Designing a minibinder against an HPt domain-containing protein

The target is an HPt domain-containing protein from Paracoccaceae.

Target sequence: MAQVSRLRCDEAMALDPARLVVLYAELGQDAAERVISAAMEDLAGHLNMLEDAATIGHRTRLRRTIAEICVLAEQVGLTSMVRVARHLAQCVEQDDPIAQSAVMARLGRIAERSLTEVWDLGDLSS

Starting minibinder: AQRVKNAREEFKGLYRKVERSVEEAGGRPTPKQKRQLRLLGAIIAAAEERIPVLEEEERRAANN

A model of the two together, with the target as the first chain:
Amino acid sequence: MAQVSRLRCDEAMALDPARLVVLYAELGQDAAERVISAAMEDLAGHLNMLEDAATIGHRTRLRRTIAEICVLAEQVGLTSMVRVARHLAQCVEQDDPIAQSAVMARLGRIAERSLTEVWDLGDLSS
Amino acid sequence: AQRVKNAREEFKGLYRKVERSVEEAGGRPTPKQKRQLRLLGAIIAAAEERIPVLEEEERRAANN
Repeated sequence: MAQVSRLRCDEAMALDPARLVVLYAELGQDAAERVISAAMEDLAGHLNMLEDAATIGHRTRLRRTIAEICVLAEQVGLTSMVRVARHLAQCVEQDDPIAQSAVMARLGRIAERSLTEVWDLGDLSS
Repeated sequence: AQRVKNAREEFKGLYRKVERSVEEAGGRPTPKQKRQLRLLGAIIAAAEERIPVLEEEERRAANN
């Protein structure tokens, strides 16, 4: 049943609605969308670096890239991504490659969902 | 609190825009429109929850 609880939490939106409300209220629609889009571009680059670091087994680079992903994700309210990235960091510290691989796959799915949500919102604004 | 209320009304407007598009197309939303309504609904709900918190904070600050 613990596995079901983890899946239930991950079915929520990738973008945190409470953080989006604050961001849009502070910046306005156009500026908030630009900030979100720029952050998604930066995150995509860091996710590529994360995959590279995991492939070559470079633990120090892996730790640093995960930390950078957390910072970027927090800035734009990707709360689910932060939670999964922190879980990945734990897997790396515990040297658990099976868990690390599974959590990496989950992080990829959340990143894809985040991009879809950003595009869905952007289409409404145009 | 006013800026969040303004944002809430903008998102409600977008919600109604999607609803009108669904009605004009025969009343069955596409998968994308379903996602958009869910996203907008969640954002509107978050704004509704945030507004009374901000009004209470403003009231407490005004009493200092």

Every structure and effect described here comes from computational prediction, not from measurement.

What happens when the starting binder takes K to D at position 32?

Prediction: The modelled interface deteriorates sharply. Binder K32, in helix 2, forms a salt bridge with target D123, whereas the candidate cannot be placed reliably on the target. Aspartate probably brings repulsion to this acidic patch. The starting sequence remains the working design.

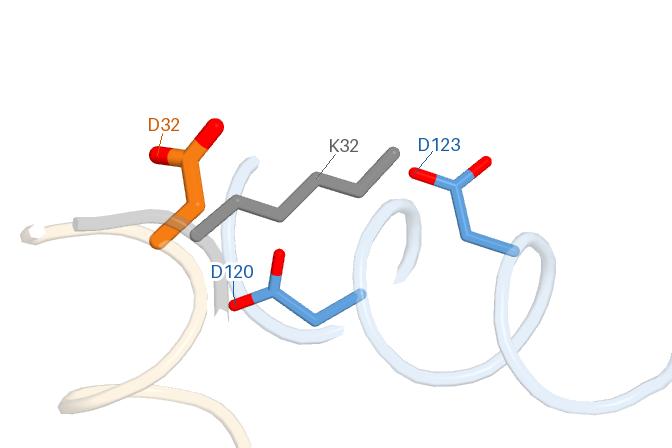
K to D at position 32 near target D120 and D123, with the old side chain gray, the new one orange and target residues blue. Only one of the repeated predictions is pictured each time, with dashes for its possible hydrogen bonds; only those that persist from model to model count as bonds in the text.

How does A to E at position 7, in helix 1, affect the complex?

Prediction: Computed binding goes up. Alanine only grazes target A25, while glutamate lies against Y24 and A25 and hydrogen-bonds to Q29. Its length and polar tip appear to suit the site, and this candidate becomes the working design.

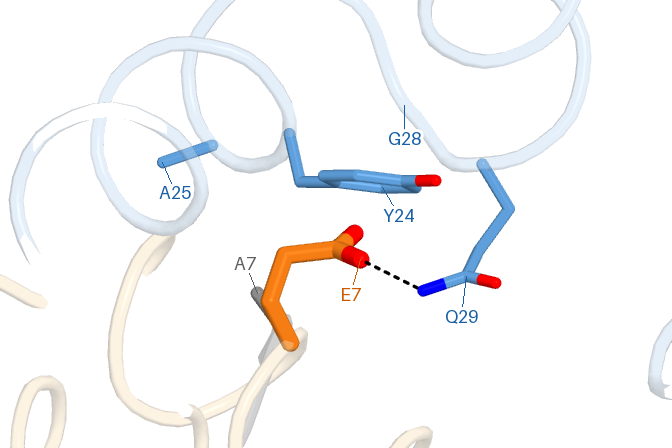
A to E at position 7, with target Y24, A25, G28 and Q29.

What follows from pairing F to Y at position 11 with R to L at position 38?

Prediction: The pair is predicted to be very harmful. Binder F11 in helix 1 rests on target Y24, and binder R38 in helix 2 forms a salt bridge with target E11. The candidate has no dependable binding geometry. The added hydroxyl, the lost charge or both could be responsible.

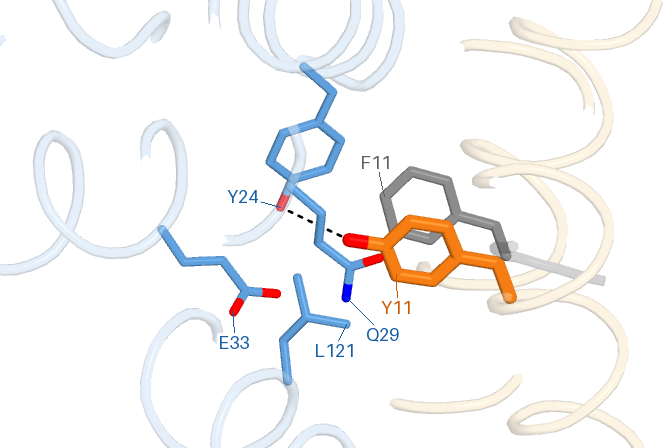
F to Y at position 11, with target Y24, Q29, E33 and L121.

Does V to I at position 18, in helix 1, make a difference?

Prediction: Computed binding goes down. Both side chains merely brush target L124, so the local contacts do not explain the decline. Farther along the helix, binder E7 loses contact with target A25.

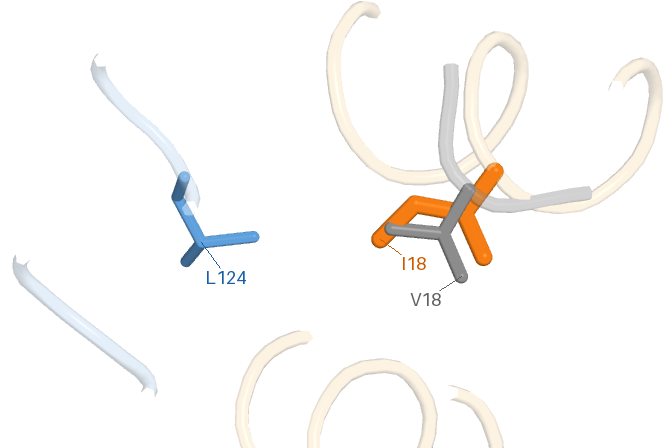
V to I at position 18, beside target L124.

What is the effect of R to S at position 35, in helix 2?

Prediction: The substitution is predicted to be deleterious. Arginine leans on target T116 and forms a salt bridge with D120, while serine hardly reaches E117 and D120. New contacts from binder K32 to target D120 and binder R38 to target M13 apparently cannot replace the long, charged side chain.

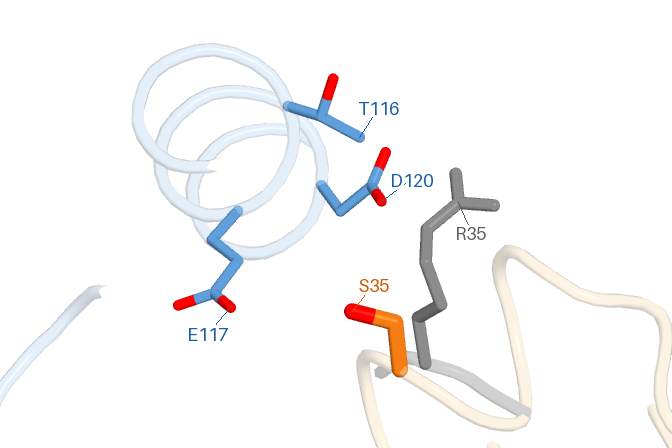
R to S at position 35, with target T116, E117 and D120.

How does a candidate with R to F at position 3 fare?

Prediction: The change is predicted to be neutral. Either residue touches target A25 from the start of helix 1, suggesting that the charge matters little. Binder E7 loses its contact with A25, and the working design keeps arginine.

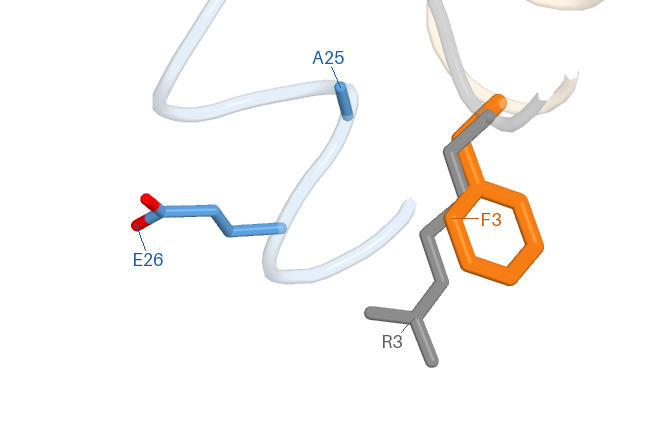
R to F at position 3, with target A25 and E26.

What does E to L at position 7 do?

Prediction: The modelled interface deteriorates. Leucine keeps the contact with target Y24 and trades A25 for V21, but cannot hydrogen-bond to Q29. That loss seems to outweigh the new contacts, including one between binder L39 and target E117.

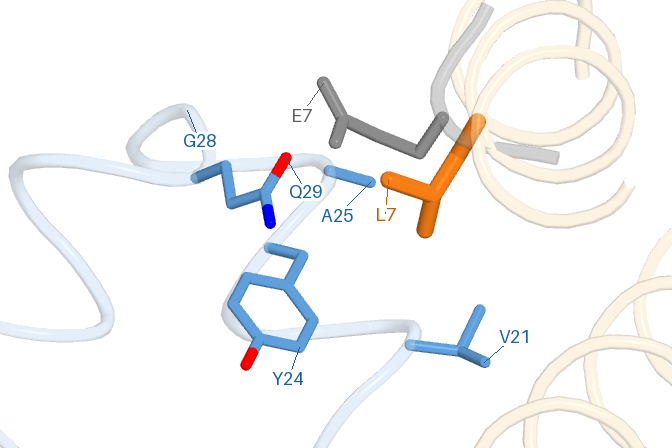
E to L at position 7, with target V21, Y24, A25 and Q29.

What if L to N at position 14 accompanies K to M at position 32?

Prediction: Computed binding goes down steeply, despite some new contacts along helix 2. In helix 1, binder L14 sits against target L124, whereas asparagine only skims L124 and Q29. Methionine still touches target D123 but forms no salt bridge. Either loss could matter, and their shares cannot be separated.

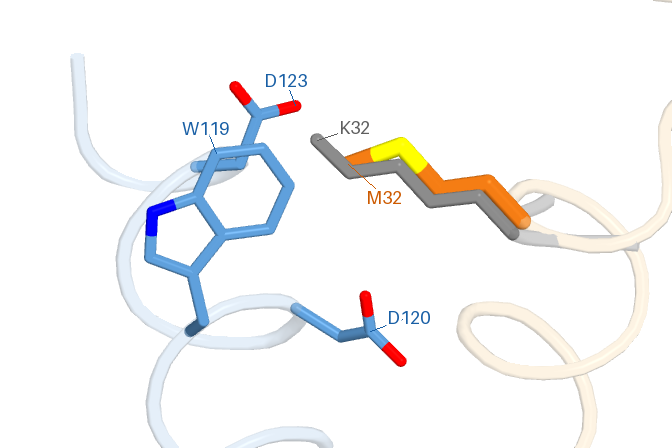
K to M at position 32, with target W119, D120 and D123.

How does the complex respond to I to E at position 43, in helix 2?

Prediction: The modelled interface deteriorates greatly. Isoleucine contacts target L20. With glutamate, the binder docks differently, and the new residue meets target A102, A105 and R106 and forms a salt bridge with R109. The original nonpolar patch probably accommodates a charge poorly.

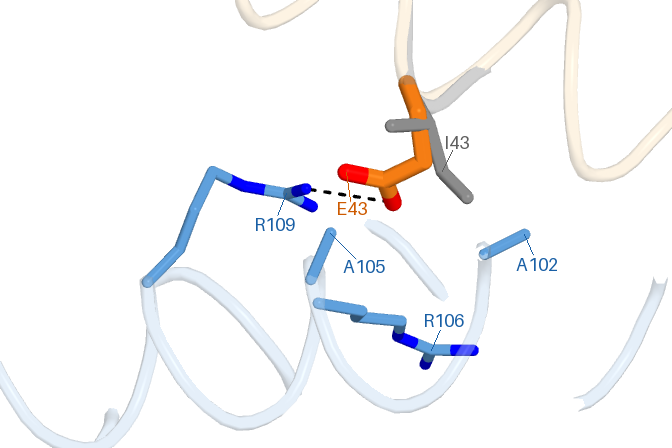
I to E at position 43, with the old binder laid onto the new pose near target A102, A105, R106 and R109.

What comes of L to N at position 40, in helix 2?

Prediction: This is predicted to be harmful. Binder L40 nestles against target L124, which asparagine scarcely touches. Losing a hydrophobic contact between leucines is the likely cost.

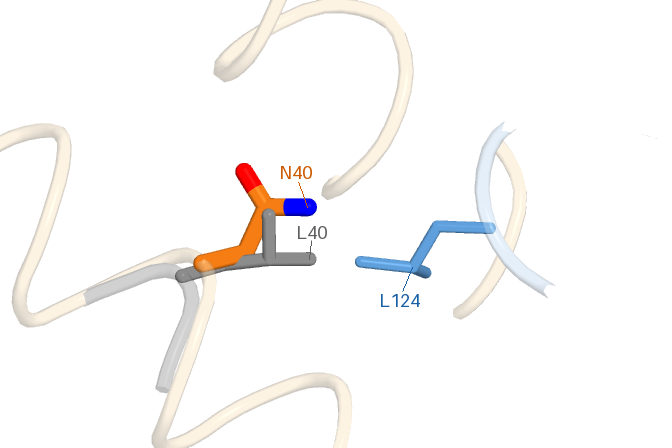
L to N at position 40, beside target L124.

How do R to N at position 3 and L to H at position 39 act together?

Prediction: Computed binding is about unchanged. Asparagine keeps the contact with target A25 and adds a hydrogen bond to its backbone. Histidine, in helix 2, retains target M13 but exchanges L121 for E117, while binder L40 and I43 pick up L121. Gains and losses may balance, and neither substitution is kept.

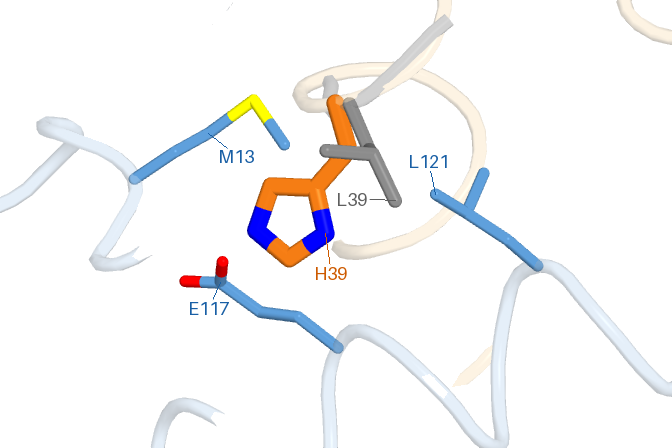
L to H at position 39, with target M13, E117 and L121.

What happens with E to P at position 7?

Prediction: It is predicted to be strongly deleterious. Proline touches target A25 but gives up Y24 and the hydrogen bond to Q29. Binder R3 and V4 also lose their contacts with target A25 and V21, respectively, which suggests that proline distorts helix 1.

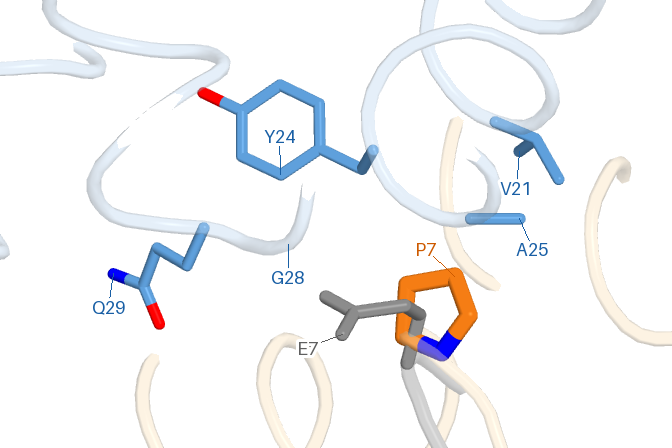
E to P at position 7, with target V21, Y24, A25 and Q29.

Where does L to W at position 40 lead?

Prediction: Computed binding goes far down. Tryptophan still meets target L124, but binder Q36 loses its hydrogen bond to the backbone of target D120, and binder E7 leaves target A25. The bulky ring may push the surfaces out of alignment.

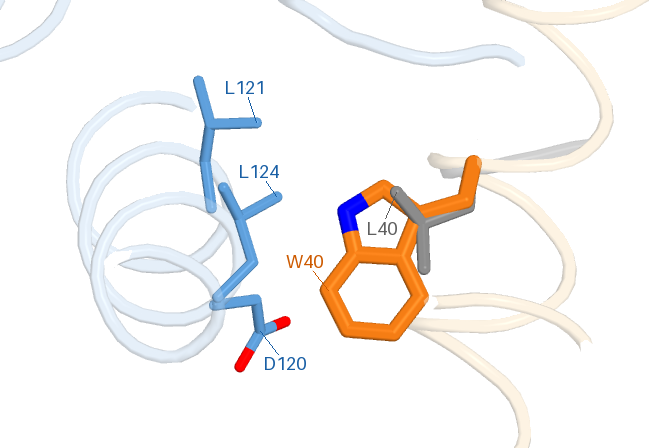
L to W at position 40, with target D120, L121 and L124.

Does A to K at position 42, in helix 2, alter the result?

Prediction: The substitution is predicted to be harmless, with no clear gain. Alanine touches target M13 and P17. Lysine keeps M13, loses P17 and hydrogen-bonds to the backbone of target E11, apparently an even trade. The working design retains alanine.

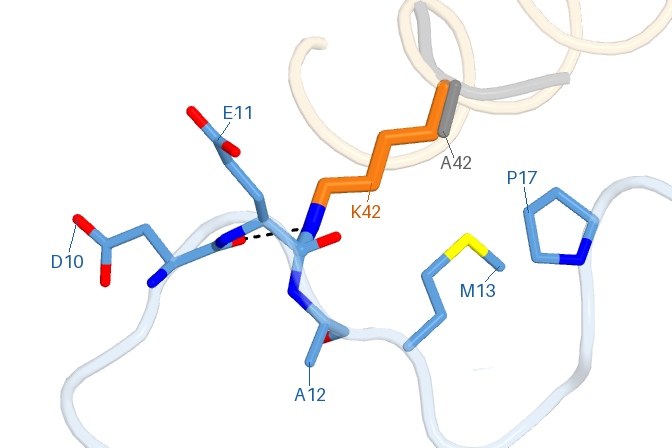
A to K at position 42, with target E11, M13 and P17.

What results from R to Y at position 35 plus Q to M at position 36?

Prediction: The modelled interface deteriorates markedly. Tyrosine forfeits the salt bridge to target D120 and only grazes A12 and R113. Methionine touches target D120, L121 and L124 but lacks glutamine's hydrogen bond to the D120 backbone. Binder E7 also loses its bond to target Q29. These polar losses probably matter, though neither substitution can be blamed alone.

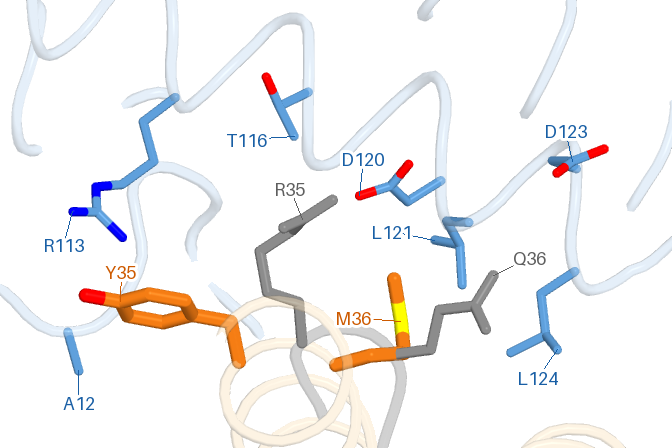
R to Y at position 35 and Q to M at position 36, with target A12, R113, D120, L121 and L124.

How does L to Y at position 14 turn out?

Prediction: The modelled interface improves. Tyrosine preserves leucine's contact with target L124, extends to S125 and hydrogen-bonds to Q29, although binder E7 slips off target A25. A ring with a polar tip seems well matched to this mixed surface. Y14 joins E7 in the working design.

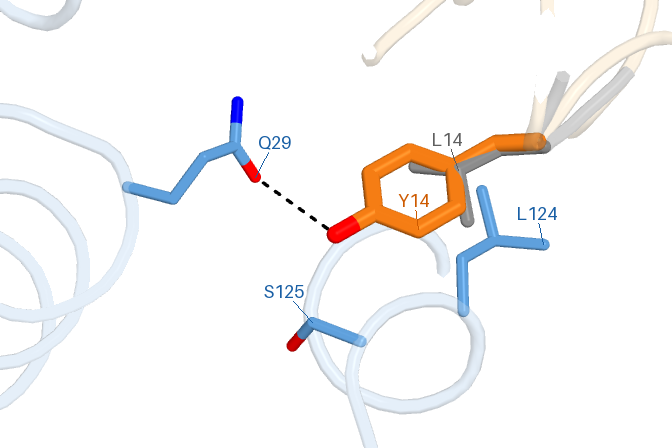
L to Y at position 14, with target Q29, L124 and S125.

What about F to L at position 11 together with Y to L at position 14?

Prediction: Computed binding goes down sharply. Binder L11 still touches target Y24. Binder L14 keeps target L124 but loses S125 and the bond to Q29, and binder E10 also parts from Q29. Restoring L14 undoes the preceding gain, and the size of the drop suggests that losing the F11 ring adds to the cost.

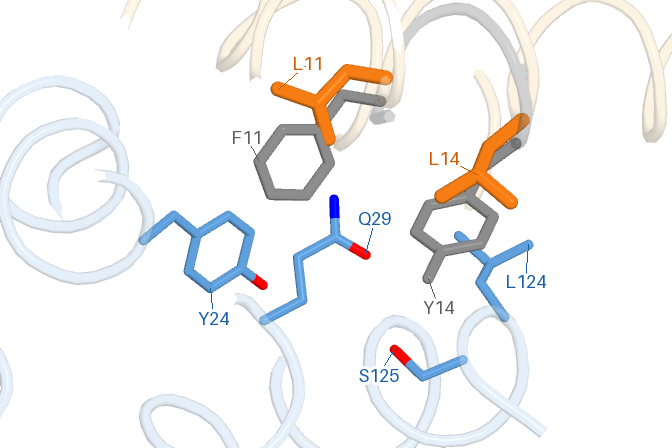
F to L at position 11 and Y to L at position 14, with target Y24, Q29, L124 and S125.

What do E to I at position 10 and I to Y at position 43 do in combination?

Prediction: The pair is predicted to be beneficial. Position 10, in helix 1, touches target Q29 before and after. At position 43, isoleucine meets target P17 and L20, whereas tyrosine spans L20, V21 and Y24. Broader coverage of this nonpolar patch may help, but neither substitution is tested alone. Both enter the working design.

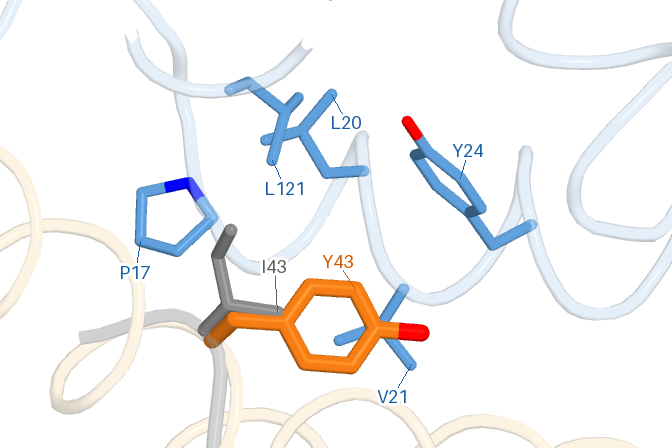
I to Y at position 43, with target P17, L20, V21, Y24 and L121.

The best design overall carries E7, I10, Y14 and Y43. Its interface is predicted with confidence, and its computed binding is far better than that of the start.

Final minibinder: AQRVKNEREIFKGYYRKVERSVEEAGGRPTPKQKRQLRLLGAYIAAAEERIPVLEEEERRAANN

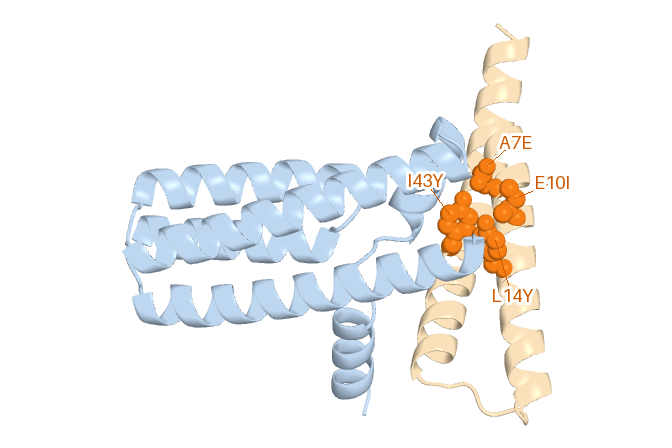
The final complex, with the target pale blue, the binder pale orange and side chains that differ from the start as orange spheres.

On binder helix 1, the predictions favor side chains that combine surface contact with a hydrogen bond to target Q29, namely glutamate at position 7 and tyrosine at 14. They also support keeping F11 against target Y24, though it is only changed alongside other residues.

On helix 2, they favor positive charges at 32 and 35, facing target D123 and D120, and a glutamine at 36 that can bond to the D120 backbone. Position 40 suits a medium-sized hydrophobic residue against target L124. Position 43 suits a hydrophobic or aromatic one near target L20, with tyrosine favored in company with binder I10. Positions 3, 39 and 42 tolerate the substitutions tried.

The predictions argue against acidic residues at binder positions 32 and 43, proline or leucine at 7, isoleucine at 18, serine at 35, and either a small polar or a very bulky side chain at 40.